# Nanobody substitutions against a Rhizobium SprT-like protein

A tryptophan in a loop is the most distinctive residue of this site on the SprT-like domain-containing protein of Rhizobium rosettiformans. Around it lie helical leucine, isoleucine and tyrosine side chains, along with glutamates. Every structure and binding outcome described here was computed rather than measured.

Target sequence: MSETKRKQRKKNADKVRWLDQGWQPVFIGFCPSQKAWDREMKRLGITPPEPYPTTAGRMTTFDYKGSKTVCLVTIQDGCEKEHSLSEIIGLIVHEAMHVWQRILLDIGEHDGASMELEAYAMQQIVMMLMNAFEETRGLPKA

Starting nanobody sequence: EVQLVESGGGLVQAGGSLRLSCVASGITLEGSMLAWYRQPPGNERDWVATIYETSALYADSVKGRFTVSRDNAKNTLYLQMNSLEPEDTATYYCWDNKASIWGQGTLVTVSS

Folding the sequences together gives this model.
């Protein structure tokens, strides 16, 4: 069972995991590996390609067909071996906030949304990024 | 069984108004984050507006012209569209975040 899950996670990590279930008017993806990053740079036609981030967490933006923003989230390779679940969640919350800030920028909302709308939107983004992280990188032991 | 049913679309002259409705069955819309999208002929779905409780966000292209609202007692989401332009021609869909489902859509055609 665990070996089968590890093989599936490695396959899942070959490409970006897109968060297609939200209302947000941007593309949001978790990029789990260098391989997935290189594949996505080719797909987006980024020339020269943007280097794969090596920071603890990062949200990187790209333009898609001149009209929509792509938000790619990365978490440092090997982070799940060195950090607790709560530390990984903290990194993902940080990057989810950058995604939300970019959404507000793109739709022209300088003062933000209501407190409850923002709370729910952040909850959705965080949950979907955590699911994508788990499906591609796994979760650290408690 | 969960369903969303949009209605209220039709043909309207530029500068006119329409109100779209989205009635839910099998799910309570209260407490959900709800959205309107539209799909112009031959194009992808575009986000129009989102509402949670009484707070709403709008795409720049519709700000000041469209108003989203809901009536929890009728389990219905509304989109009031004023000052319609030919570029607003599209099939309009409602979406419920809780159930992650779409309606079948209602066609709005704005003639010049």

Numbering is sequential along each chain, not by an antibody scheme. In the starting model, the target's W23 was surrounded by nanobody M33, Y37, W47, T50, L57 and W95, while nanobody K63 formed a salt bridge with target E109. Each candidate was made from, and compared with, the template, meaning the best design up to that point. All substitutions were in the nanobody.

1. T50L + N97F + S100Y gave a large predicted loss. In CDR2, T50 had rested against target W23; in CDR3, N97 had hydrogen-bonded to target Y120 and Q124, and S100 had grazed Q21. Phenylalanine cannot make those bonds and all three replacements were bulkier, but the model was too uncertain to assign blame.

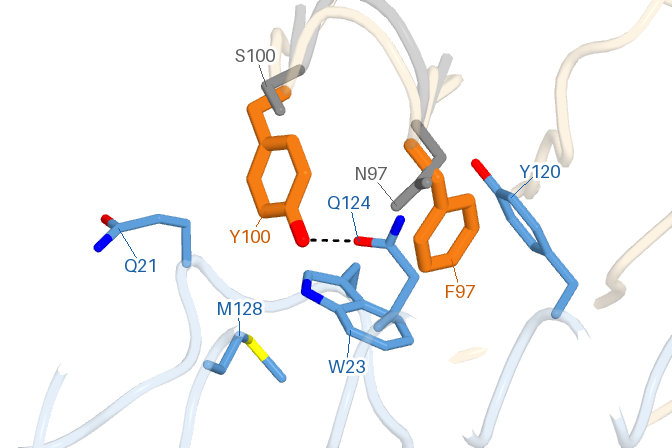
N97F and S100Y near target Q21, W23, Y120 and Q124, with old side chains gray, new ones orange and target residues blue. These views use one predicted model apiece and draw its polar contacts as dashes; the text goes by what most predictions agree on, which may be fewer bonds.

2. M33N was a much poorer predicted binder. This CDR1 methionine had lain against target W23, L117 and Y120. No reliable pose emerged, and a short polar amide probably could not replace a flexible nonpolar chain on that surface.

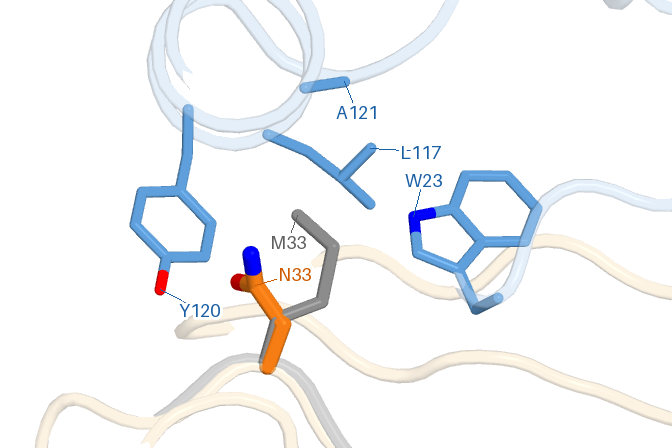
M33N overlaid on the template's pose, beside target W23, L117 and Y120.

3. L57G was strongly disfavored by the calculation. From CDR2, the leucine had reached target W23, I107, E109, A113 and L117. Glycine could not be placed with confidence, plausibly because removing the side chain left this largely hydrophobic hollow empty.

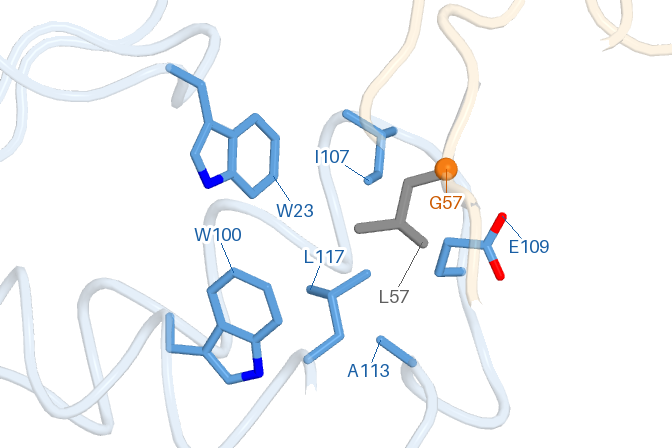
L57G overlaid on the template's pose, among target W23, I107, A113 and L117.

4. L57V was inferior by the score, though less severely than glycine. The binding geometry was again unresolved. Valine kept the nonpolar character but was a carbon shorter, suggesting that reach into the hollow also mattered.

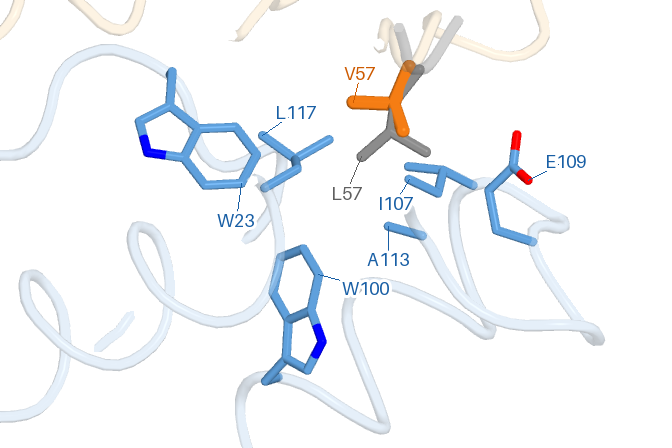
L57V among target W23, I107, A113 and L117.

5. M33I was expected to be a weaker binder and yielded no dependable pose. The loss was smaller than with asparagine, consistent with some benefit from hydrophobicity. Isoleucine branches near the backbone, however, and may not follow methionine's path across target W23, L117 and Y120.

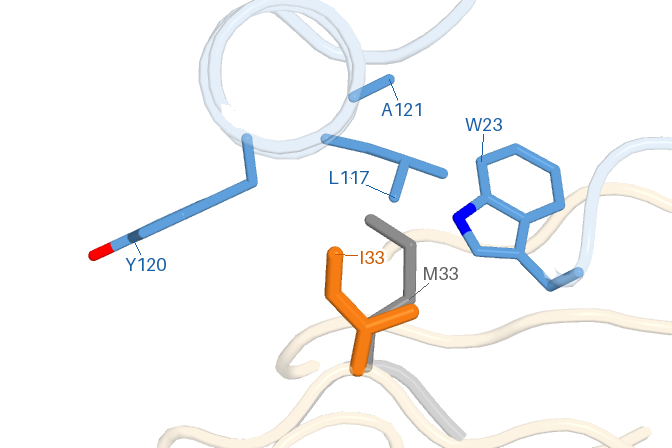
M33I beside target W23, L117 and Y120.

6. T50L + Y52H + L57H was far inferior by the score. These CDR2 positions had covered target W23, the helix at E116 and L117, and the hollow, respectively. A polar ring at 57 may have suited the hollow badly, but the uncertain model could not separate the three effects.

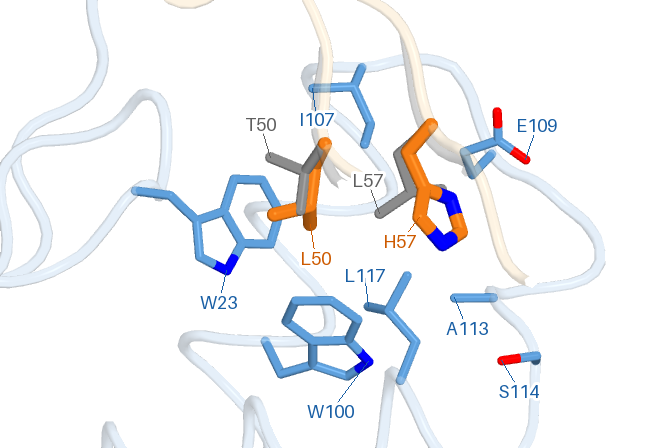
L57H and T50L overlaid on the template's pose, near target W23, I107 and L117.

7. S55G + Y58K + S100Q was a better predicted binder and became the template. In CDR2, S55 had hydrogen-bonded to target S114 and leaned on L117, whereas glycine only brushed them. Position 58 stayed marginal to target I107, and position 100 shifted its faint contact from Q21 to D20. Nanobody Y37 also lost its packing against W23. These contacts did not explain the gain, and no single substitution could be credited.

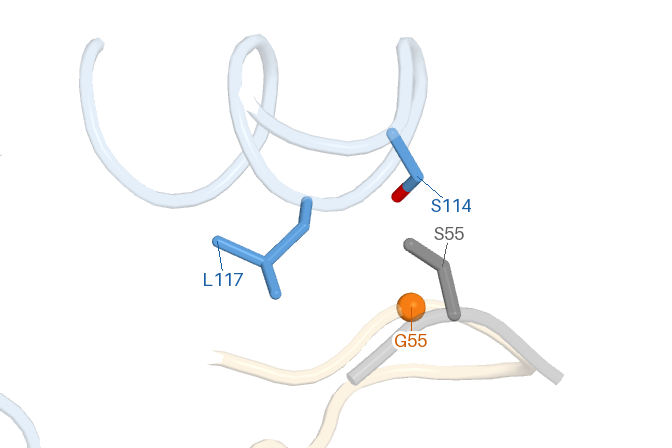
S55G beside target S114 and L117.

8. M33I + Y52V + W95H brought a large predicted loss and no trustworthy pose. M33 and Y52 had together covered target L117 and Y120, and W95 in CDR3 had touched G22. Shrinking both aromatics may have compounded the cost already seen for M33I alone.

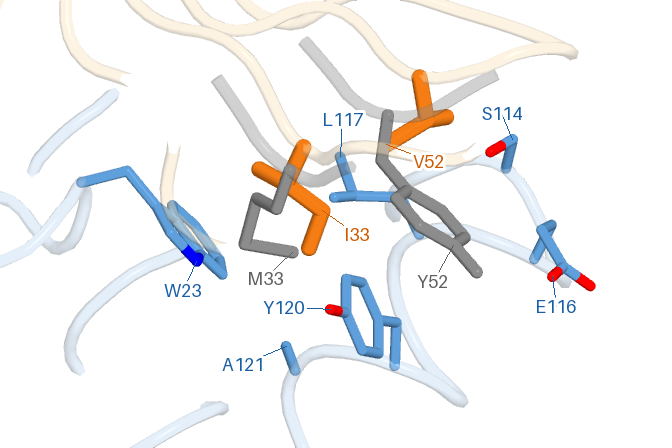
M33I and Y52V near target W23, E116, L117 and Y120.

9. E53F + K58I + N97Y was expected to be a much weaker binder. In CDR2, E53 and K58 had only skimmed target E116 and I107, while N97 had hydrogen-bonded to Q124. As in candidate 1, an aromatic at 97 accompanied an unresolved pose, but crowding there remained a guess.

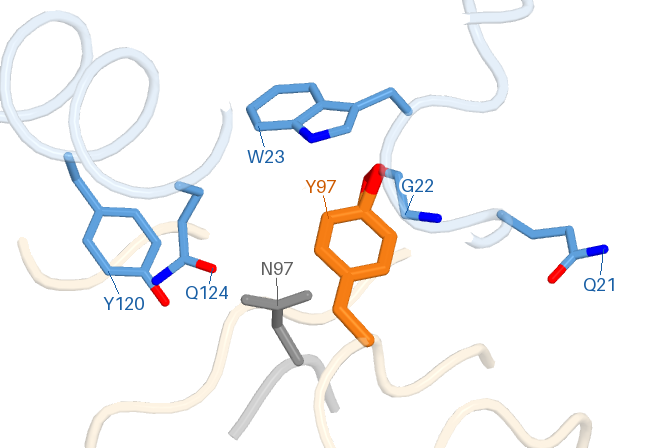
N97Y near target G22, W23, Y120 and Q124.

10. T50V was favored by the calculation and was carried forward. In the template, the threonine had hydrogen-bonded to the backbone of target W23; valine made nonpolar contact with that residue instead. Exchanging a hydroxyl for a methyl barely alters size, so the gain probably reflected a better chemical match to the tryptophan.

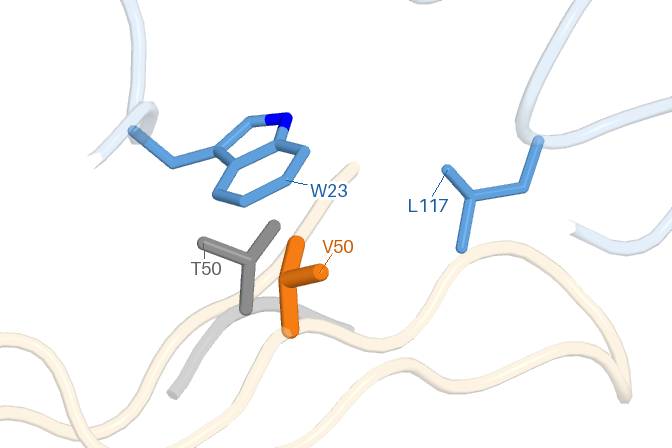
T50V beside target W23 and L117.

11. M33T + A56R + L57F was a far poorer predicted binder, with no convincing placement. A56 in CDR2 had been at the fringe of target L117, and L57 by now also reached target W100. Threonine shortened the side chain at 33, while arginine and phenylalanine added bulk; any of these could have disturbed the fit.

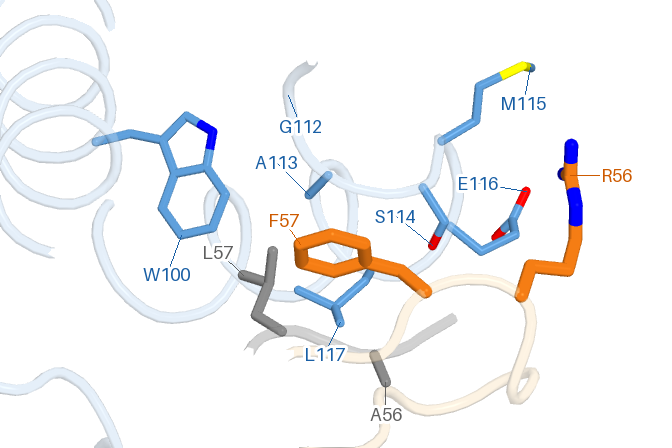
L57F and A56R overlaid on the template's pose, near target W100, A113, E116 and L117.

12. N97Q produced a predicted gain and became the template. Asparagine had hydrogen-bonded to target Q124, whereas glutamine settled against G22 and bonded to the backbone of W23. The extra methylene apparently let the same amide group reach a more favorable partner in the tryptophan's loop.

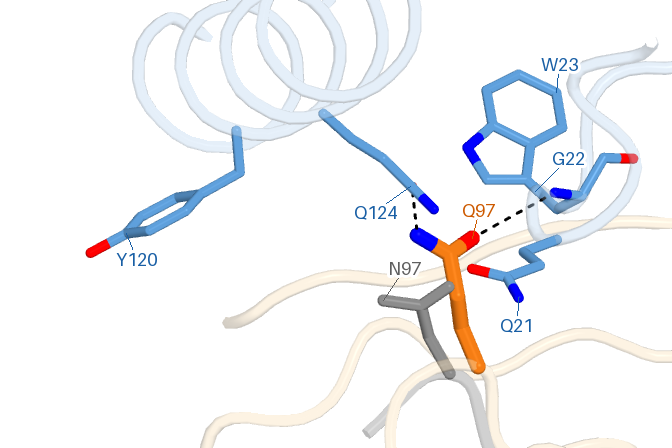
N97Q among target G22, W23, Y120 and Q124.

13. M33L + L57I + W95F was heavily disfavored by the calculation, and its pose was indeterminate. All three original side chains had touched target W23, with W95 also lying along Q21 and G22. The substitutions preserved hydrophobicity, so the loss suggested that shape mattered at one or more of these positions.

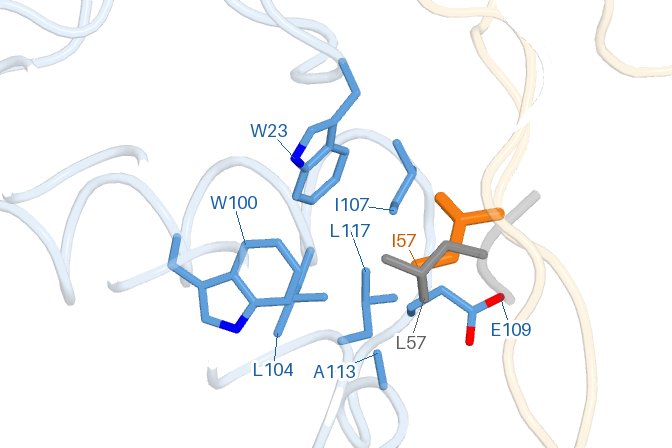
L57I among target W23, W100, I107 and L117.

14. Y52W + E53D + Q97L was markedly inferior by the score. Y52 had lain along target E116, L117 and Y120, and tryptophan enlarged that ring. Aspartate retained the negative charge that E53 held near E116, and leucine could not make Q97's hydrogen bond to the W23 backbone. Without a credible pose, their contributions stayed unresolved.

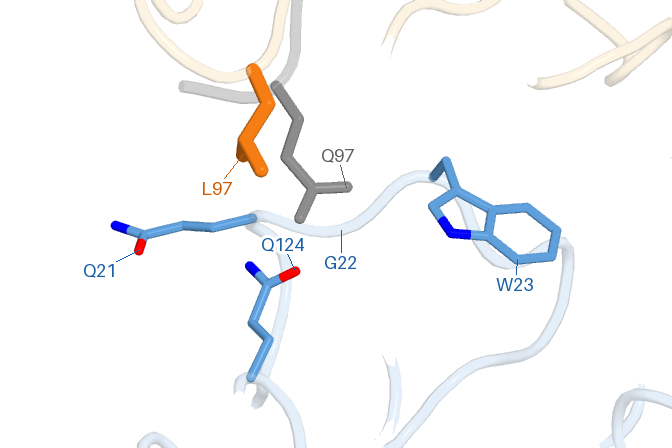
Q97L overlaid on the template's pose, near target Q21, G22 and W23.

15. V50T + E53P + Q97N led to a large predicted loss and an unreliable model. Undoing two individually favored substitutions, both in contact with target W23, probably contributed. Proline removed the like charge near target E116 but may also have strained CDR2.

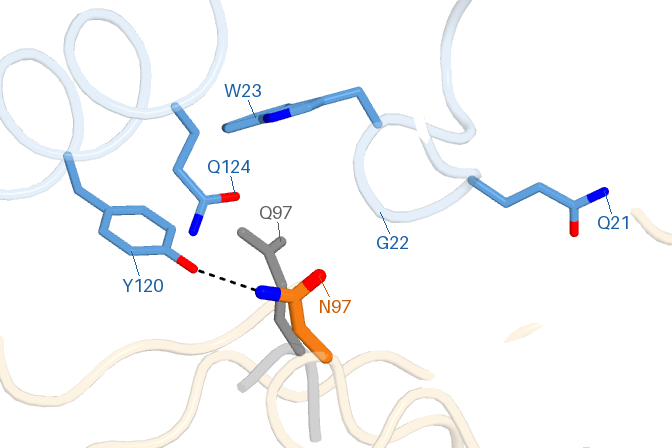
Q97N near target G22, W23 and Q124.

16. Y52F + G55S + L57P was expected to be a far weaker binder, and its placement was uncertain. Position 52 lost its hydroxyl beside the target helix, and 55 regained serine near target S114. Proline was the likeliest culprit, since it cannot match leucine's reach into the hollow, though it was not tested alone.

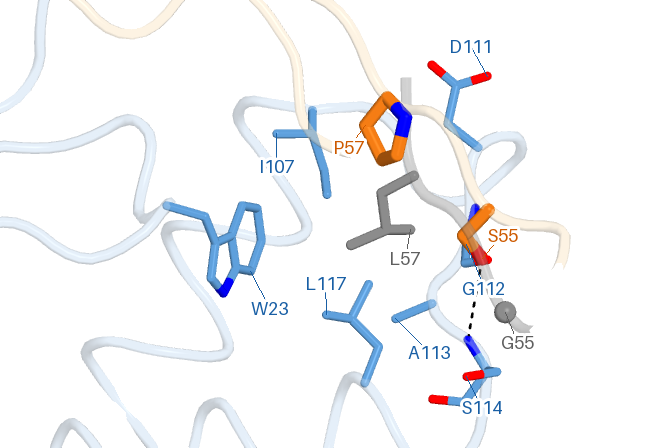
L57P and G55S near target W23, I107, S114 and L117.

The best design was candidate 12, carrying T50V + S55G + Y58K + N97Q + S100Q. It was a much better predicted binder than the start, although its interface was modelled with only moderate confidence.

Final nanobody sequence: EVQLVESGGGLVQAGGSLRLSCVASGITLEGSMLAWYRQPPGNERDWVAVIYETGALKADSVKGRFTVSRDNAKNTLYLQMNSLEPEDTATYYCWDQKAQIWGQGTLVTVSS

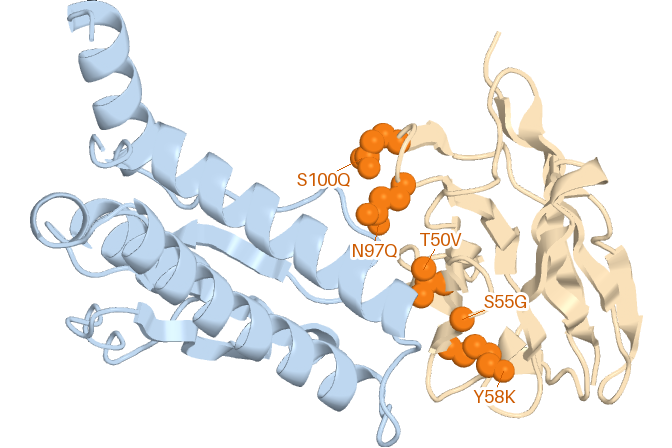
The final complex, with the target pale blue, the nanobody pale orange and side chains that differ from the start as orange spheres.

For this target, the predictions favor a closely fitted nonpolar surround for W23. On the nanobody, that means a long, flexible methionine at 33, a small hydrophobic valine at 50, and leucine at 57 filling the hollow by target I107, A113 and L117. Aromatics at 47, 52 and 95 complete the modelled surface, although W47 was never varied and the other two changed only in combinations.

At the rim, the predictions favor glutamine at 97, long enough to hydrogen-bond to the target loop's backbone. In the final model, nanobody Y37 and Q100 also bonded to that loop, and K63 paired with target E109 and the backbone of I107 and G108, but their individual worth was not tested. Nor was the benefit of removing the like charge between nanobody E53 and target E116 established.

The clearest things to avoid are shortening L57 and replacing M33 with a short polar or beta-branched residue. Leucine at 50 and large hydrophobes at 97 appeared only in disfavored combinations, so they warrant caution on weaker evidence.